User: The target is the exodeoxyribonuclease 7 small subunit from Actinomycetes.

Target sequence: MKPISQLGYEEARDELIDVVQQLEQGGLDLEASLKLWERGEELAKCCEAHLAGARKRVEDVLASRESDEA

Starting nanobody, numbered sequentially along the chain: QVQLVETGGGLVQAGGSLRLSCVASGGTSSISTMGWFRQAPGKERDFVAGILWRSGVTYYQDSVKGRFTISRDNAKNTVYLQMNSLKPEDTAVYYCKARLRDPYDPYVSYDVWGRGTLVTVSS

Model: All structures and binding outcomes here are computed predictions, and none has been measured.

User: The first step is V108E, in the nanobody's CDR3. What happens?

Model: Predicted affinity falls sharply. V108 only grazes target Q21, yet with glutamate there the model finds no reliable binding arrangement. So marginal a contact does not explain the loss. The starting design remains the baseline.

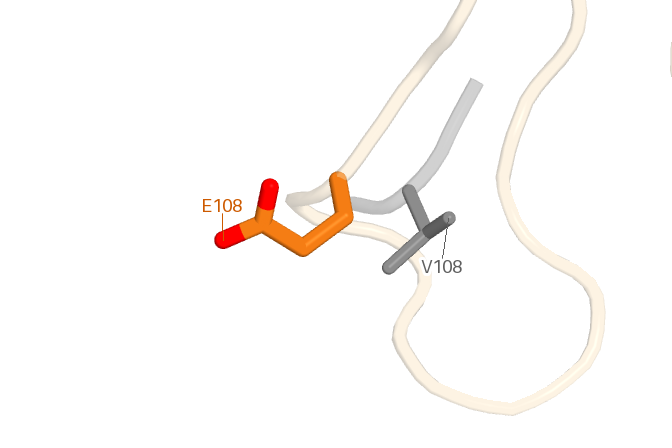
V108E, with no target residue near enough to draw; close-ups show old side chains in gray, new ones in orange and target residues in blue. In every panel, a dashed line is a polar contact in that particular model; a bond that most other predictions lack is treated as absent in the text.

User: What about R101K and D111Y, both in CDR3?

Model: The pair is predicted to be very harmful and is dropped. R101 lies against target I17 and forms a salt bridge with D18, while D111 hydrogen-bonds to target Q25. Lysine's shorter reach or tyrosine's bulk could be responsible, but the variant has no dependable pose to inspect.

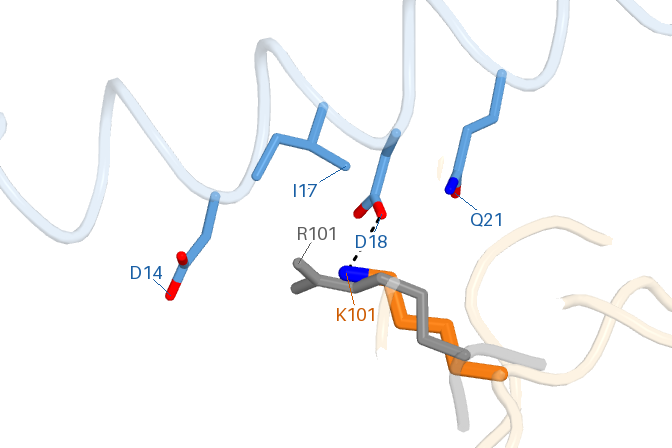
R101K, with target D14, I17, D18 and Q21.

User: And R99L, in the same loop?

Model: This is predicted to be helpful and becomes the baseline. Arginine hydrogen-bonds to target Q25, whereas leucine rests against Q21 and Q22, whose methylene groups may suit a nonpolar neighbor. Binder S32 and Y59 also gain hydrogen bonds to target D18 and Q22, respectively, though binder Y107 loses its backbone bond to Q21.

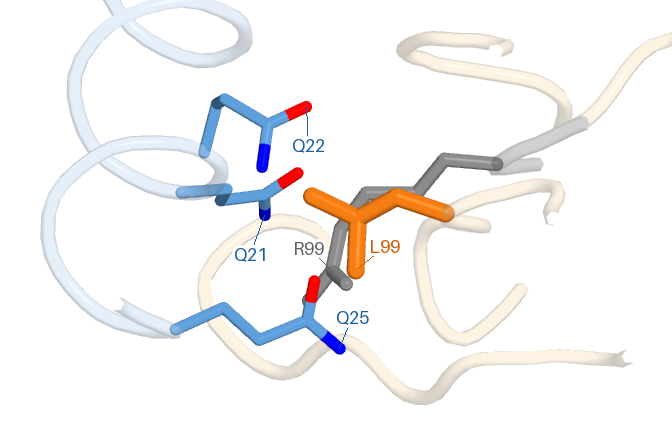
R99L, with target Q21, Q22 and Q25.

User: Next come S32K in CDR1, with R101E and Y107T in CDR3.

Model: Predicted affinity falls steeply, with no convincing complex, so the baseline stays. Binder S32 hydrogen-bonds to target D18, Y107 leans on target I17, and R101 forms salt bridges with target D14 and D18. Glutamate at 101 would plausibly repel those acids, although the other mutations may contribute.

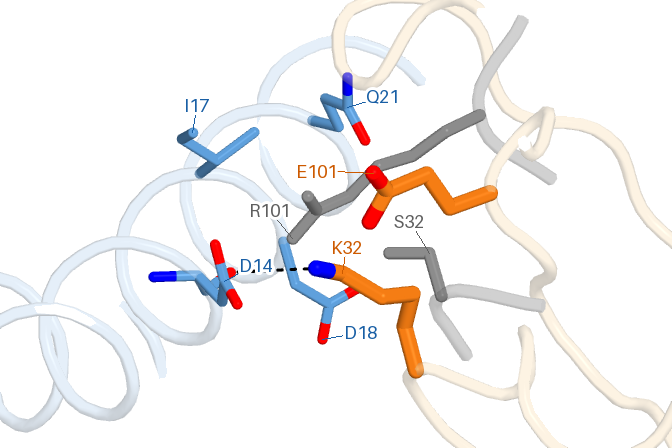
S32K and R101E, with target D14, I17, D18 and Q21.

User: How does Y59R in CDR2 fare with Y107E and D111E?

Model: They are predicted to be very harmful and are discarded. Binder Y59 hydrogen-bonds to target Q22 and covers L28, A32 and L36, a nonpolar patch probably ill suited to arginine. The glutamates replace residues touching target I17 and Q25. Without a credible pose, the effects cannot be separated.

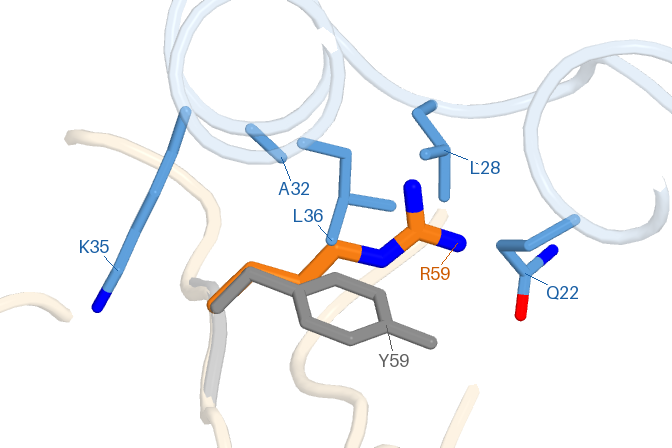
Y59R laid onto the earlier design's pose, with target Q22, L28, A32, K35 and L36.

User: What about L52I and R54K in CDR2, plus K97S in CDR3?

Model: Predicted affinity falls a long way, and the baseline holds. Binder L52 nestles against target E15, V19 and L36, R54 pairs with target D18, and K97 hydrogen-bonds to target Q25. No trustworthy pose remains. Isoleucine and lysine are conservative replacements, but they alter shape, and serine may be too short to reach Q25.

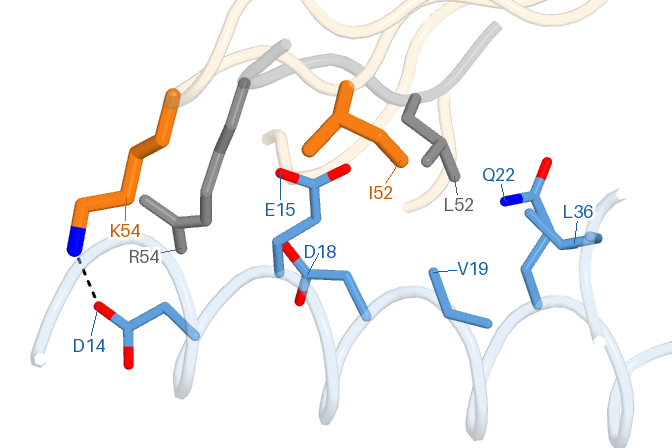
L52I and R54K, with target D14, E15, D18, V19, Q22 and L36.

User: Suppose the mutations are L52G and R54Q instead.

Model: These too are predicted to be very harmful and are set aside. Glycine removes the side chain covering target V19 and L36, and glutamine cannot keep the salt bridge to D18. The complex cannot be placed reliably. Both failed variants at 52 suggest leucine's fit matters, though neither isolates it.

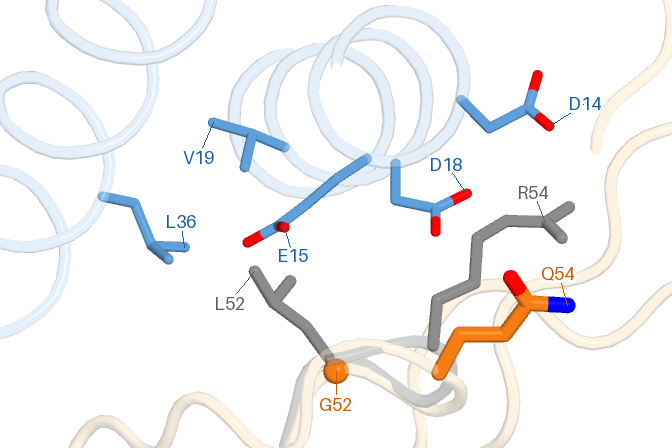
L52G and R54Q laid onto the earlier design's pose, with target D14, E15, D18, V19 and L36.

User: What does V108E do alongside D111V?

Model: Predicted affinity rises, and both join the baseline. Valine at 111 trades a hydrogen bond to target Q25 for packing against it, while E108 still only brushes Q21. Removing one acid may offset adding another. However, the baseline also carries R99L, unlike when V108E was tried alone, so D111V cannot take sole credit.

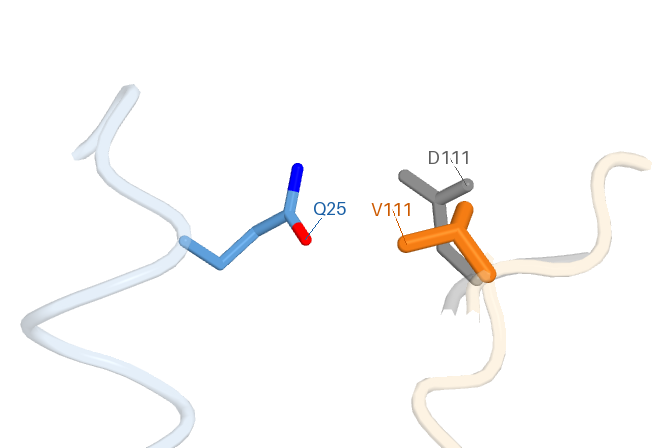
D111V, with target Q25.

User: How about Y59F by itself?

Model: It is predicted to be harmful, so tyrosine stays. Phenylalanine keeps the ring contacts with target Q22, L28, A32 and L36 but lacks the hydroxyl that bonds to Q22. Binder T33 also loses its bond to Q22, and L52 its contact with target V19. The hydroxyl seems to help hold this region together.

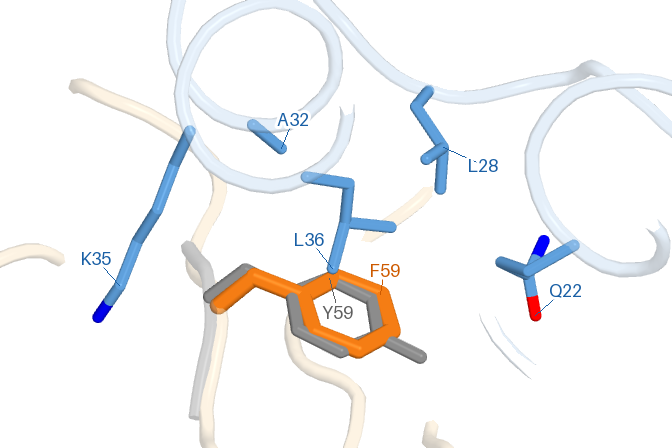
Y59F, with target Q22, L28, A32, K35 and L36.

User: Next are R54L and T58L in CDR2, with S109D in CDR3.

Model: A large fall in predicted affinity leaves the baseline as it is. Binder R54 pairs with target D18, the T58 backbone bonds to target K35, and S109 skims target Q21. The variant has no clear pose. Losing a positive charge and adding an acid near an acidic helix could hurt, but no single cause is established.

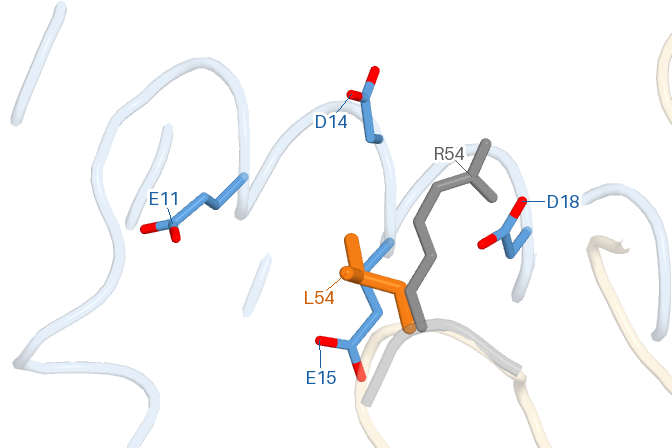
R54L laid onto the earlier design's pose, with target E11, D14, E15 and D18.

User: And S32G alone?

Model: It is predicted to be harmless, with no clear gain, and is not adopted. Glycine gives up serine's hydrogen bond to target D18, while binder R101 gains packing against target D14. That hydrogen bond appears dispensable.

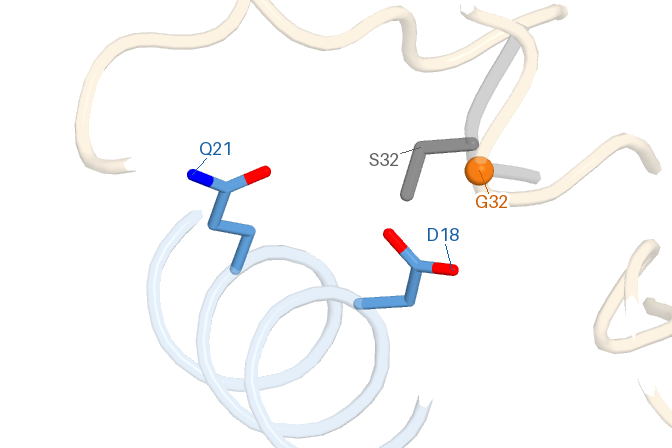
S32G, with target D18 and Q21.

User: What does L99I do?

Model: Predicted affinity is essentially unchanged, as is the baseline. Leucine sits against target Q21, and isoleucine shifts the contact to Q22 and Q25. This glutamine surface seems to accept either branched shape.

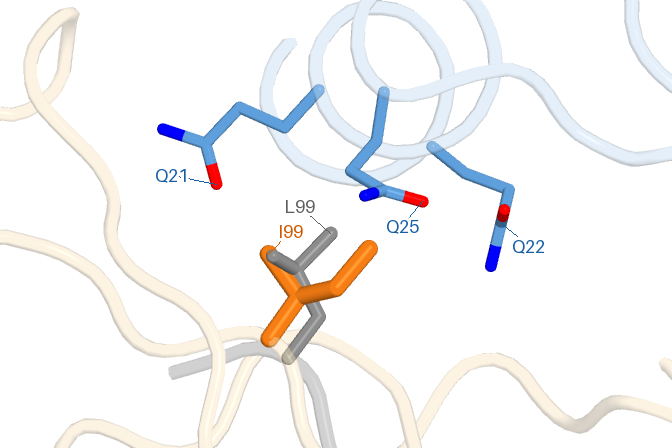
L99I, with target Q21, Q22 and Q25.

User: What about S32N with V57I in CDR2?

Model: Together they are predicted to be very harmful and are left out. Binder S32 bonds to target D18, and V57 fits against target M1 and R39. Both replacements are larger, so crowding is possible, but there is no reliable structure to confirm it.

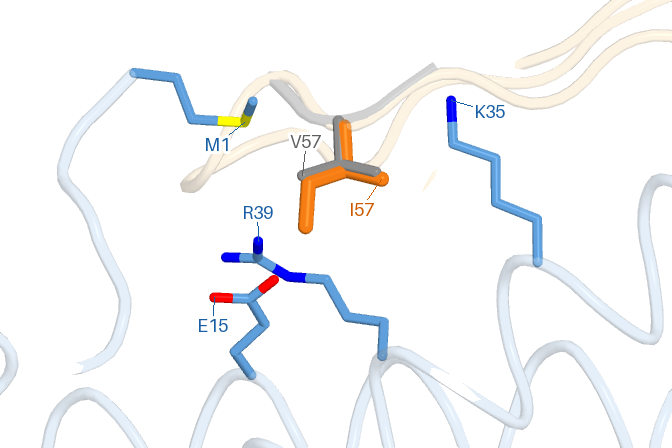
V57I laid onto the earlier design's pose, with target M1, E15, K35 and R39.

User: How do T58Y and Y59M fare?

Model: Predicted affinity falls heavily, with no credible complex, and neither is kept. Methionine lacks both the ring that covers target L28, A32 and L36 and the hydroxyl that bonds to Q22. A bulky tyrosine at 58 might also disturb the backbone bond to target K35.

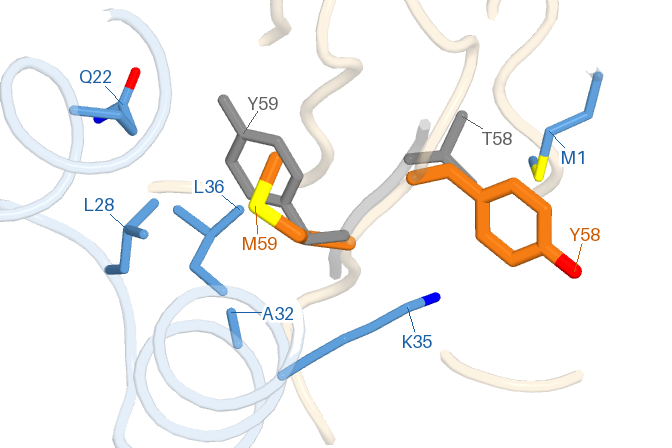
Y59M and T58Y, with target M1, Q22, L28, A32, K35 and L36.

User: And S32H with E108L?

Model: This combination is predicted to be very harmful, so the baseline stands. No binding mode is well supported. Histidine may crowd target D18, where serine bonds and glycine is tolerated. Binder E108 hardly reaches target Q21, so contacts say little about leucine's role.

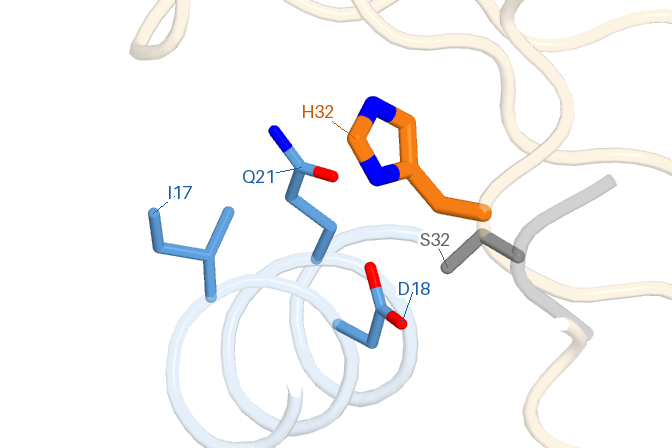
S32H, with target I17, D18 and Q21.

User: What happens when S32G, R54I and L99I come together?

Model: They are predicted to be helpful, and all enter the baseline. I54 gives up arginine's salt bridge to target D18 and lies along E11, D14 and E15, probably against their carbon portions. Binder S55 gains backbone hydrogen bonds with target K2 and E15. G32 loses the bond to D18, and I99 spans target Q21, Q22 and Q25.

Since S32G and L99I are each neutral alone, R54I is the likeliest contributor, though it may need them. Its salt bridge appears replaceable, so losing it need not explain the earlier failures involving 54.

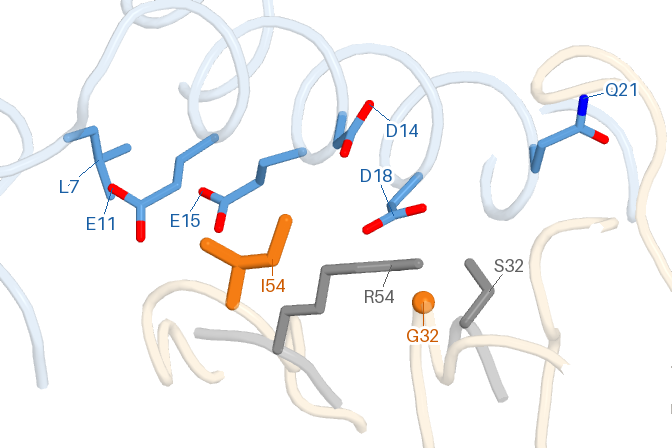
R54I and S32G, with target L7, E11, D14, E15, D18 and Q21.

User: What about S55T in CDR2, with I99P and Y107F?

Model: Predicted affinity falls sharply, and the baseline is retained. T55 keeps serine's bonds to target K2, E15 and R39 and adds packing, including against L7. P99, however, loses the packing on the target glutamines, and F107 has no stable contact where tyrosine meets target I17. Binder T33 also loses its bond to Q22. Proline, which constrains the backbone, is a plausible but unproven cause.

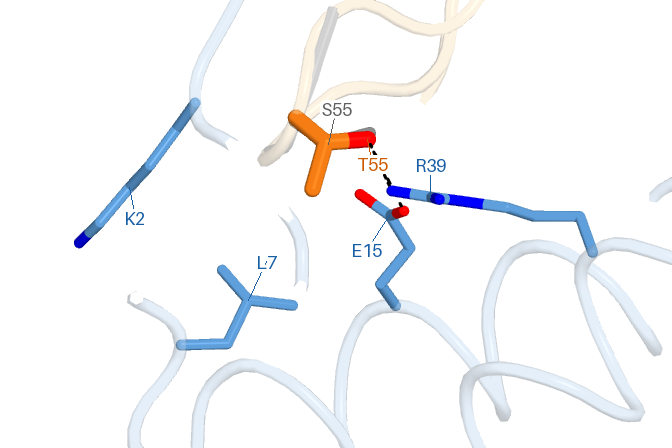
S55T, with target K2, L7, E15 and R39.

User: And Y107G with S109T?

Model: The pair is predicted to be harmless but offers no advantage, so it is not carried forward. T109 preserves serine's hydrogen bond and packing with target Q21, while G107 retains little contact with target I17. The ring at 107 appears unnecessary, at least alongside T109.

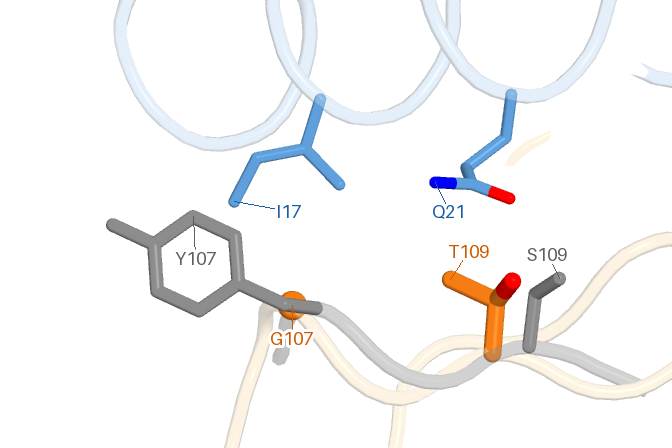
S109T and Y107G, with target I17 and Q21.

User: Which design is best overall?

Model: The one carrying S32G, R54I, R99I, V108E and D111V. Its predicted affinity is far above the starting design's, and its interface is modelled with confidence.

Final sequence: QVQLVETGGGLVQAGGSLRLSCVASGGTSSIGTMGWFRQAPGKERDFVAGILWISGVTYYQDSVKGRFTISRDNAKNTVYLQMNSLKPEDTAVYYCKAILRDPYDPYESYVVWGRGTLVTVSS

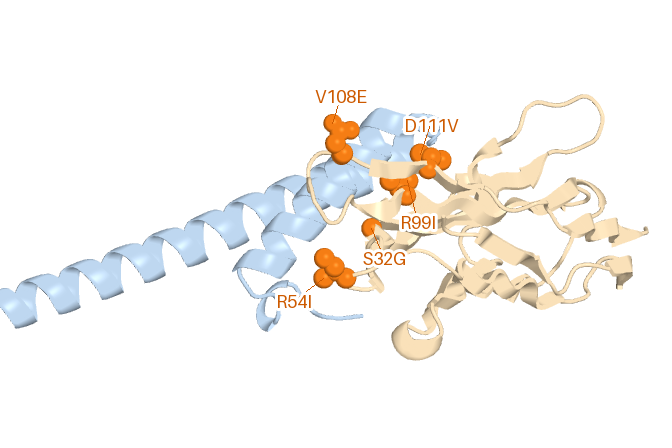
The whole final complex, with the target in pale blue, the binder in pale orange and side chains that differ from the start as orange spheres.

User: What does this target want from a binder?

Model: The predictions favor nonpolar packing along its helices, secured by well-placed polar groups. The clearest case is tyrosine at binder 59, with its ring on target A32 and L36 and its hydroxyl on Q22. Nearby, binder L52 covers target V19 and L36, framework F47 meets target L28 and A32, and binder T33 bonds to Q22.

Branched nonpolar side chains are favored on seemingly polar surfaces too: leucine or isoleucine at binder 99 against the target glutamines and, in the combinations tried, valine at 111 against Q25 and isoleucine at 54 along E11, D14 and E15.

The best model keeps binder R101 paired with target D14 and D18, and framework K65 with target E31. Small hydroxyl side chains suit binder 55, beside target E15 and R39, and binder 109, beside Q21. Glycine or serine suits binder 32.

The predictions argue against removing the hydroxyl at 59 or adding an acid at 108 on its own. Larger residues at 32, replacements at 52 or 101, and proline at 99 also look risky, though that evidence comes only from combined mutations.